The target was a class I SAM-dependent methyltransferase from the Terrabacteria group.

Target sequence: MDEIRADFDRIARLSTRERWDHNNHYHRYLLKHAPRRCELALDIGCGAGEFTRLLAARSHRVLALDLSPEMIRIARQCSAGCTNIDYRVADVMQCALEEGAYDCIASIATWHHLPFAEIARKVRRAIRPGGGLLVLDLFQGSRADRVMSALAVPVNIGMRLVRGQGLRVPAEIRAAWDAHGRHDTYLTFAEVRRLCAAELPGAIIRRHFFWRYSLVWRKPAGDAG

Starting nanobody, numbered sequentially along the chain: QVQLQESGGGLVQPGGSLRLSCAASGSISSLFSAGWYRQDPGKGRELVALILSDGYTRYAGSVKGRFTISRDNAKNTVYLEMSSLKPEDTAVYYCNASDFSTDTKERQFWGQGTQVTVSS

Nothing was assayed; all structures and effects on binding were predicted by a model.

## Candidate 1: D54Q

With D54Q, the nanobody was predicted to bind the target much less strongly. In the parent, here the starting design, Asp54 of CDR2 formed a salt bridge with the target's Arg61. Glutamine cannot supply the negative charge, which may explain why no reliable bound arrangement emerged. The parent was kept.

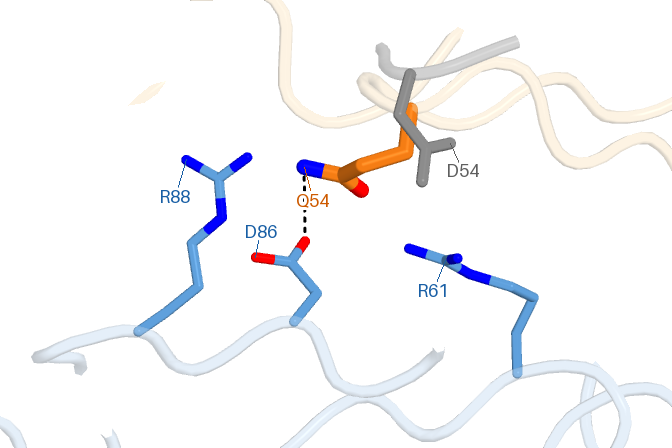
D54Q near the target's Arg61, Asp86 and Arg88, with the old side chain in gray, the new in orange and target residues in blue. Only one of the repeated predictions is pictured each time, with dashes for its possible hydrogen bonds; the discussion ignores those that don't recur across predictions.

## Candidate 2: S33N+D54E

The predicted effect of S33N+D54E was far weaker binding, and the pair was dropped. Ser33 in CDR1 had nestled against the target's Glu98 and hydrogen-bonded to it, while Asp54 paired with Arg61. The candidate could not be placed with confidence. Glutamate preserved the charge, but both new side chains were longer, so either might have spoiled a close polar fit.

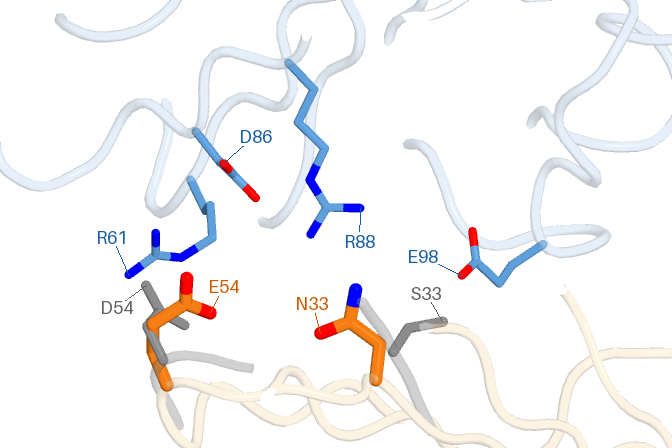
S33N+D54E with the target's Arg61, Asp86, Arg88 and Glu98.

## Candidate 3: Y56L+R58Y

Checked in silico, Y56L+R58Y looked like a major downgrade. In CDR2, Tyr56 had rested on the target's His60 and Arg61 and hydrogen-bonded to the Glu39 backbone. Arg58 had formed salt bridges with the target's Glu39 and Asp103, plus a hydrogen bond to the Ala101 backbone. Losing the ring at 56, the charge at 58 or both could explain the lack of a dependable binding mode. Neither change was retained.

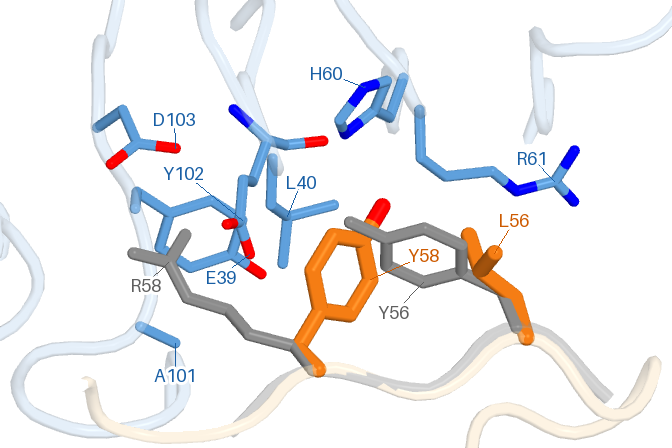
Y56L+R58Y laid onto the parent's pose, near the target's Glu39, His60, Arg61, Ala101 and Asp103.

## Candidate 4: T104P+K105S

As for T104P+K105S, predicted binding suffered badly. Thr104 in CDR3 had lain against the target's Val89 and Ala90 and shared a backbone hydrogen bond with Asp91, while Lys105 leaned on Gln94. Proline restricts the backbone and lacks an amide hydrogen, and serine has little reach, so either could have unsettled the loop. No convincing complex was found, and the parent stood.

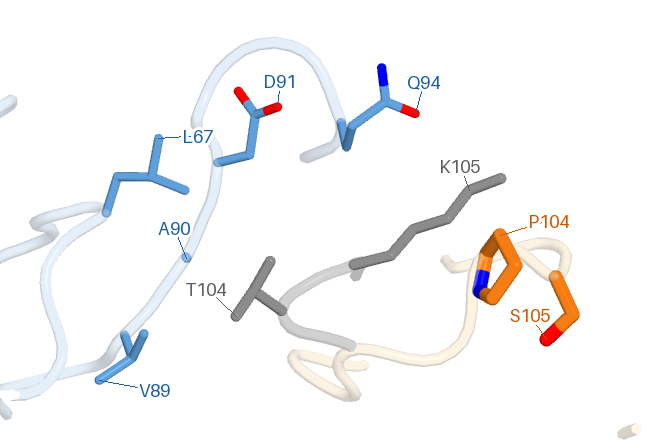
T104P+K105S laid onto the parent's pose, near the target's Val89, Ala90, Asp91 and Gln94.

## Candidate 5: F100M+R107A

Once F100M+R107A was introduced into CDR3, the modelled interaction strengthened. Phe100 had touched the target's Arg88, Ala90 and Cys95, whereas Met100 touched only Cys95. Arg107 had lacked a steady partner, but Ala107 settled against the target's Ala96. Elsewhere, the binder's Thr104 left Val89 and Ala90, and its Glu106 left Cys95.

The smaller side chains may have let the loop sit more comfortably despite these losses, though neither change could be credited alone. This candidate became the parent.

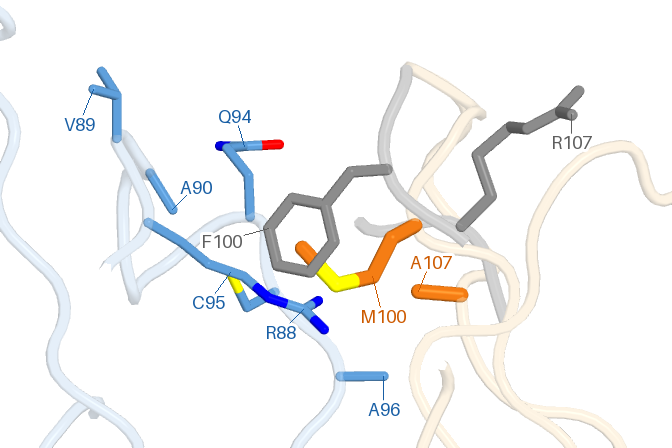
F100M+R107A with the target's Arg88, Ala90, Cys95 and Ala96.

## Candidate 6: Y56D

Y56D was flagged for a large loss of predicted affinity. The model found no trustworthy placement for it. Aspartate removed the ring that had covered the target's His60 and Arg61 and would have put a negative charge near Glu39, both plausible costs. The change was discarded.

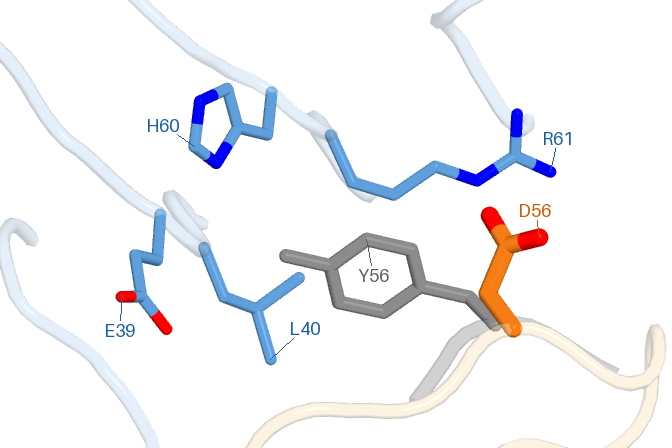
Y56D laid onto the parent's pose, beside the target's Glu39, Leu40, His60 and Arg61.

## Candidate 7: Y56F

Edited by Y56F, the nanobody was expected to bind much more strongly. Phenylalanine gave up the hydrogen bond to the target's Glu39 backbone, kept His60 and Arg61, and added contact with Leu40. The binder's Met100 also replaced its Phe32 against the target's Leu63.

Together with the aspartate and leucine candidates, this suggested that the site favored a nonpolar aromatic ring. A partly buried hydroxyl can cost more in lost contact with water than its hydrogen bond repays. Y56F was carried forward.

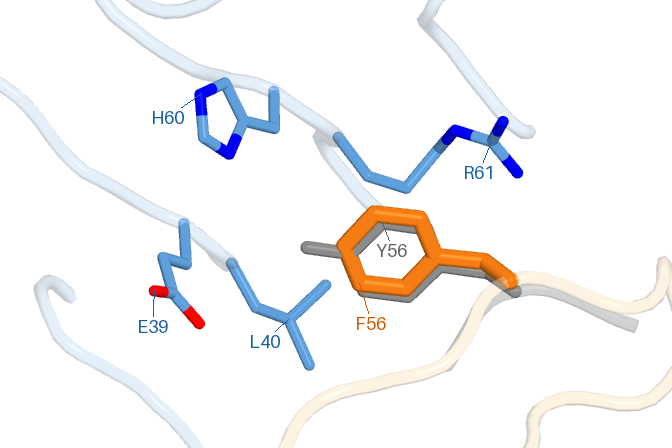
Y56F with the target's Glu39, Leu40, His60 and Arg61.

## Candidate 8: T104G

The computed effect of T104G was weaker binding. By now Thr104 only grazed the target's Gln94, and glycine did the same, although the binder's Met100 lost its contact with Leu63. The local contacts explained little; glycine may have made CDR3 too flexible. Thr104 stayed.

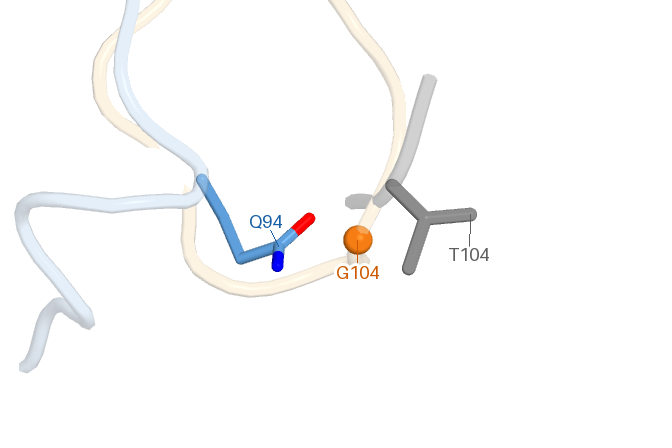
T104G beside the target's Gln94.

## Candidate 9: A107S+Q108E

In silico, A107S+Q108E looked like an upgrade. Ser107 only brushed the target's Ala96, where alanine had packed. Glu108 kept glutamine's contact with Ala96 and added a salt bridge to the target's Arg125. The binder's Phe32 regained Leu63 from Met100 and also reached the target's Glu98.

The framework's Arg45 now lay near Arg125, a like-charge pairing that Glu108 may have eased. The new salt bridge was a plausible source of the gain, but Q108E was never tested alone. Both changes entered the parent.

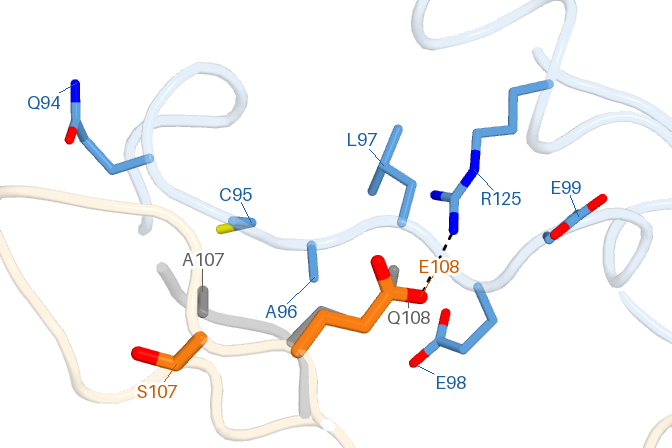
A107S+Q108E with the target's Ala96, Glu98, Glu99 and Arg125.

## Candidate 10: M100F+T102L

In the case of M100F+T102L, computed binding suffered. Phe100 extended methionine's contact with the target's Cys95 to Leu65, Arg88 and Leu97. Also in CDR3, Leu102 lay on the target's Val89, Ala90 and Asp91, whereas threonine had merely skimmed Gln94. The binder's Phe32, however, lost Glu98. The added bulk may have disturbed the neighboring loop, and the parent was kept.

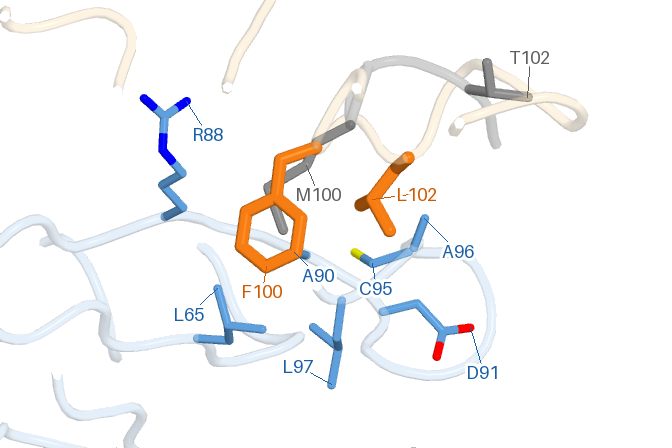
M100F+T102L with the target's Leu65, Arg88, Ala90, Asp91, Cys95 and Leu97.

## Candidate 11: T102L

Once T102L was introduced alone, the predicted interaction weakened. Leucine again reached the target's Val89, Ala90 and Asp91, and the binder's Met100 gained Leu63, but Phe32 came away from Leu63, Arg88 and Glu98. Both Leu102 candidates thus seemed to gain CDR3 contact at the expense of CDR1. Thr102 was retained.

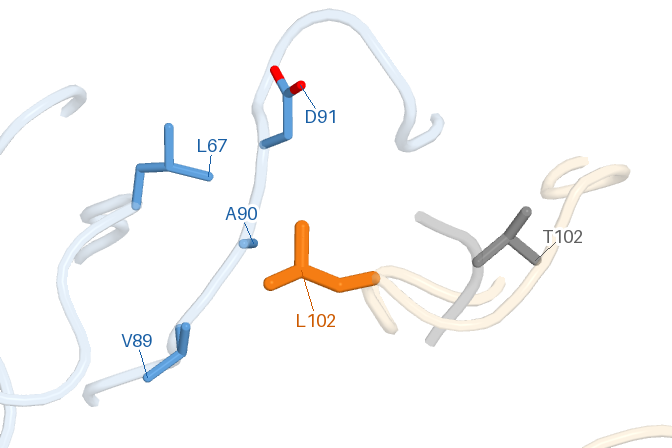
T102L, with the parent laid onto the new pose, near the target's Leu67, Val89, Ala90 and Asp91.

## Candidate 12: L50I

L50I raised a flag for a steep drop in modelled affinity. Leucine and isoleucine at this CDR2 position both sat against the target's Glu98, so the contacts did not account for the result. Isoleucine branches closer to the backbone, which may have suited the space poorly. The parent kept Leu50.

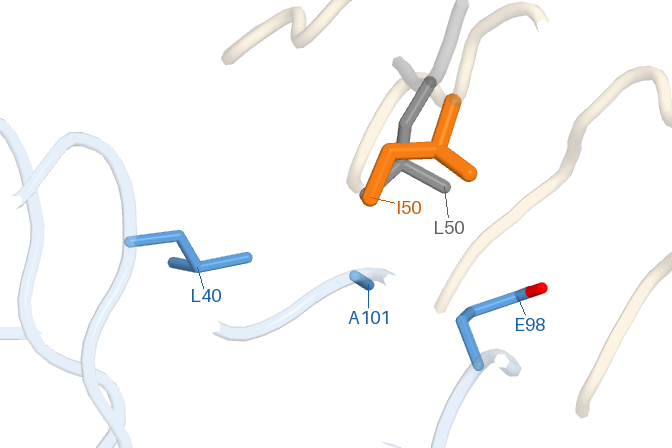
L50I with the target's Leu40, Glu98 and Ala101.

## Candidate 13: L50I+M100F

With L50I+M100F, the nanobody was predicted to bind far less strongly. Ile50 still met the target's Glu98, but that residue lost its contact with the binder's Phe32 and its hydrogen bond with the binder's Ser98. Phe100 rested on the target's Arg88 instead of Cys95. Since L50I alone had been very costly, the result said little about phenylalanine beyond its failure to compensate. Neither change was kept.

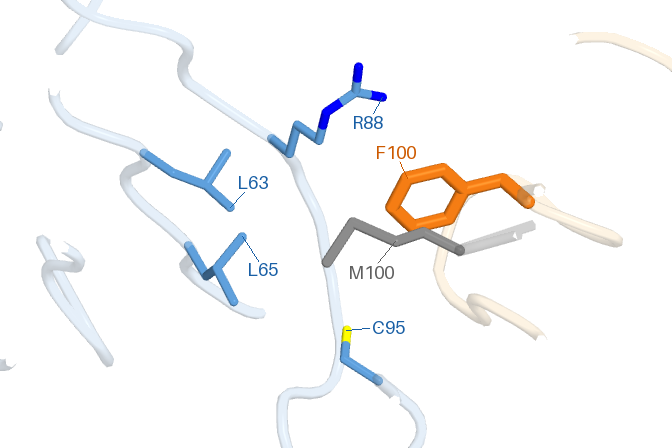
M100F with the target's Leu63, Leu65, Arg88 and Cys95.

## Candidate 14: S98R+T104P

The expected effect of S98R+T104P was much weaker binding. Ser98 in CDR3 had hydrogen-bonded to the target's Glu98. Arginine made a salt bridge there, packed against Glu98 and Ala96, and hydrogen-bonded to the Ala96 backbone. Pro104 touched the target's Gln94, where threonine now had no steady contact.

These added contacts did not explain the loss. Arginine may have crowded the site, or proline, also present in candidate 4, may have distorted the loop. The parent remained.

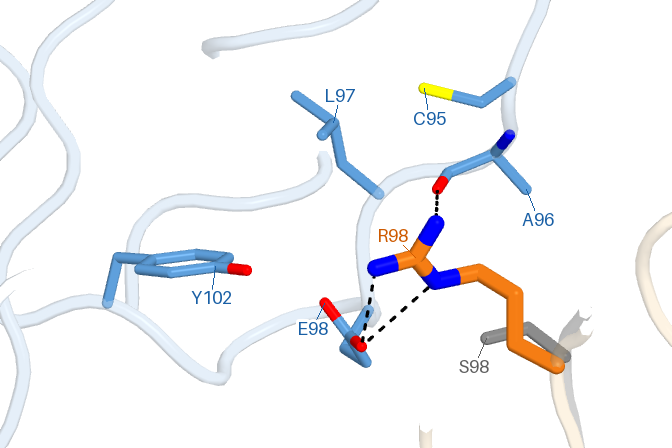
S98R with the target's Cys95, Ala96, Leu97, Glu98 and Tyr102.

## The resulting design

The best design was candidate 9, carrying Y56F+F100M+R107S+Q108E relative to the start. It had a confidently modelled interface and was predicted to bind far more strongly than the starting nanobody.

Final sequence: QVQLQESGGGLVQPGGSLRLSCAASGSISSLFSAGWYRQDPGKGRELVALILSDGFTRYAGSVKGRFTISRDNAKNTVYLEMSSLKPEDTAVYYCNASDMSTDTKESEFWGQGTQVTVSS

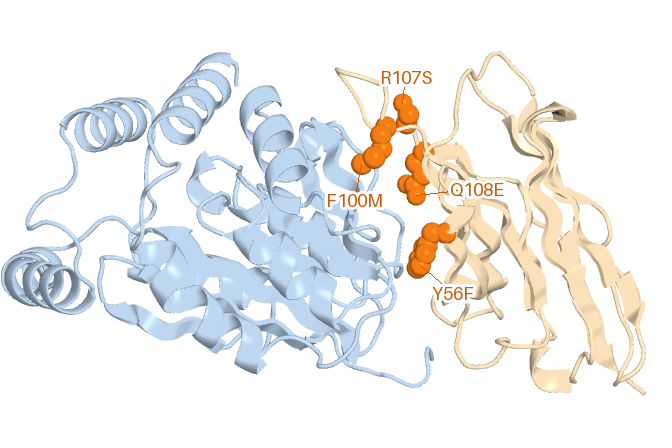
The final complex, with the target in pale blue, the binder in pale orange and side chains that differ from the start as orange spheres.

The predictions favored a nonpolar aromatic ring at binder position 56, against the target's Leu40, His60 and Arg61. Around it they favored complementary charges: Asp54 for the target's Arg61, and Arg58 for its Glu39 and Asp103. The target's Glu98 was best served by small hydrogen-bonding serines at 33 and 98, with Phe32 and Leu50 packed alongside. The framework's Tyr37 and Arg45 held the target's Glu99, though neither was varied.

In CDR3, the favored combination placed methionine at 100 against the target's Cys95, a small residue at 107 and glutamate at 108 facing Arg125, with threonines at 102 and 104. The predictions argued against neutralizing position 54, removing the ring at 56, and using isoleucine at 50, leucine at 102 or glycine at 104. Proline at 104 was suspect too, although it appeared only in pairs. Extra contacts were no guarantee of better predicted binding, particularly when they cost Phe32 its place on the target.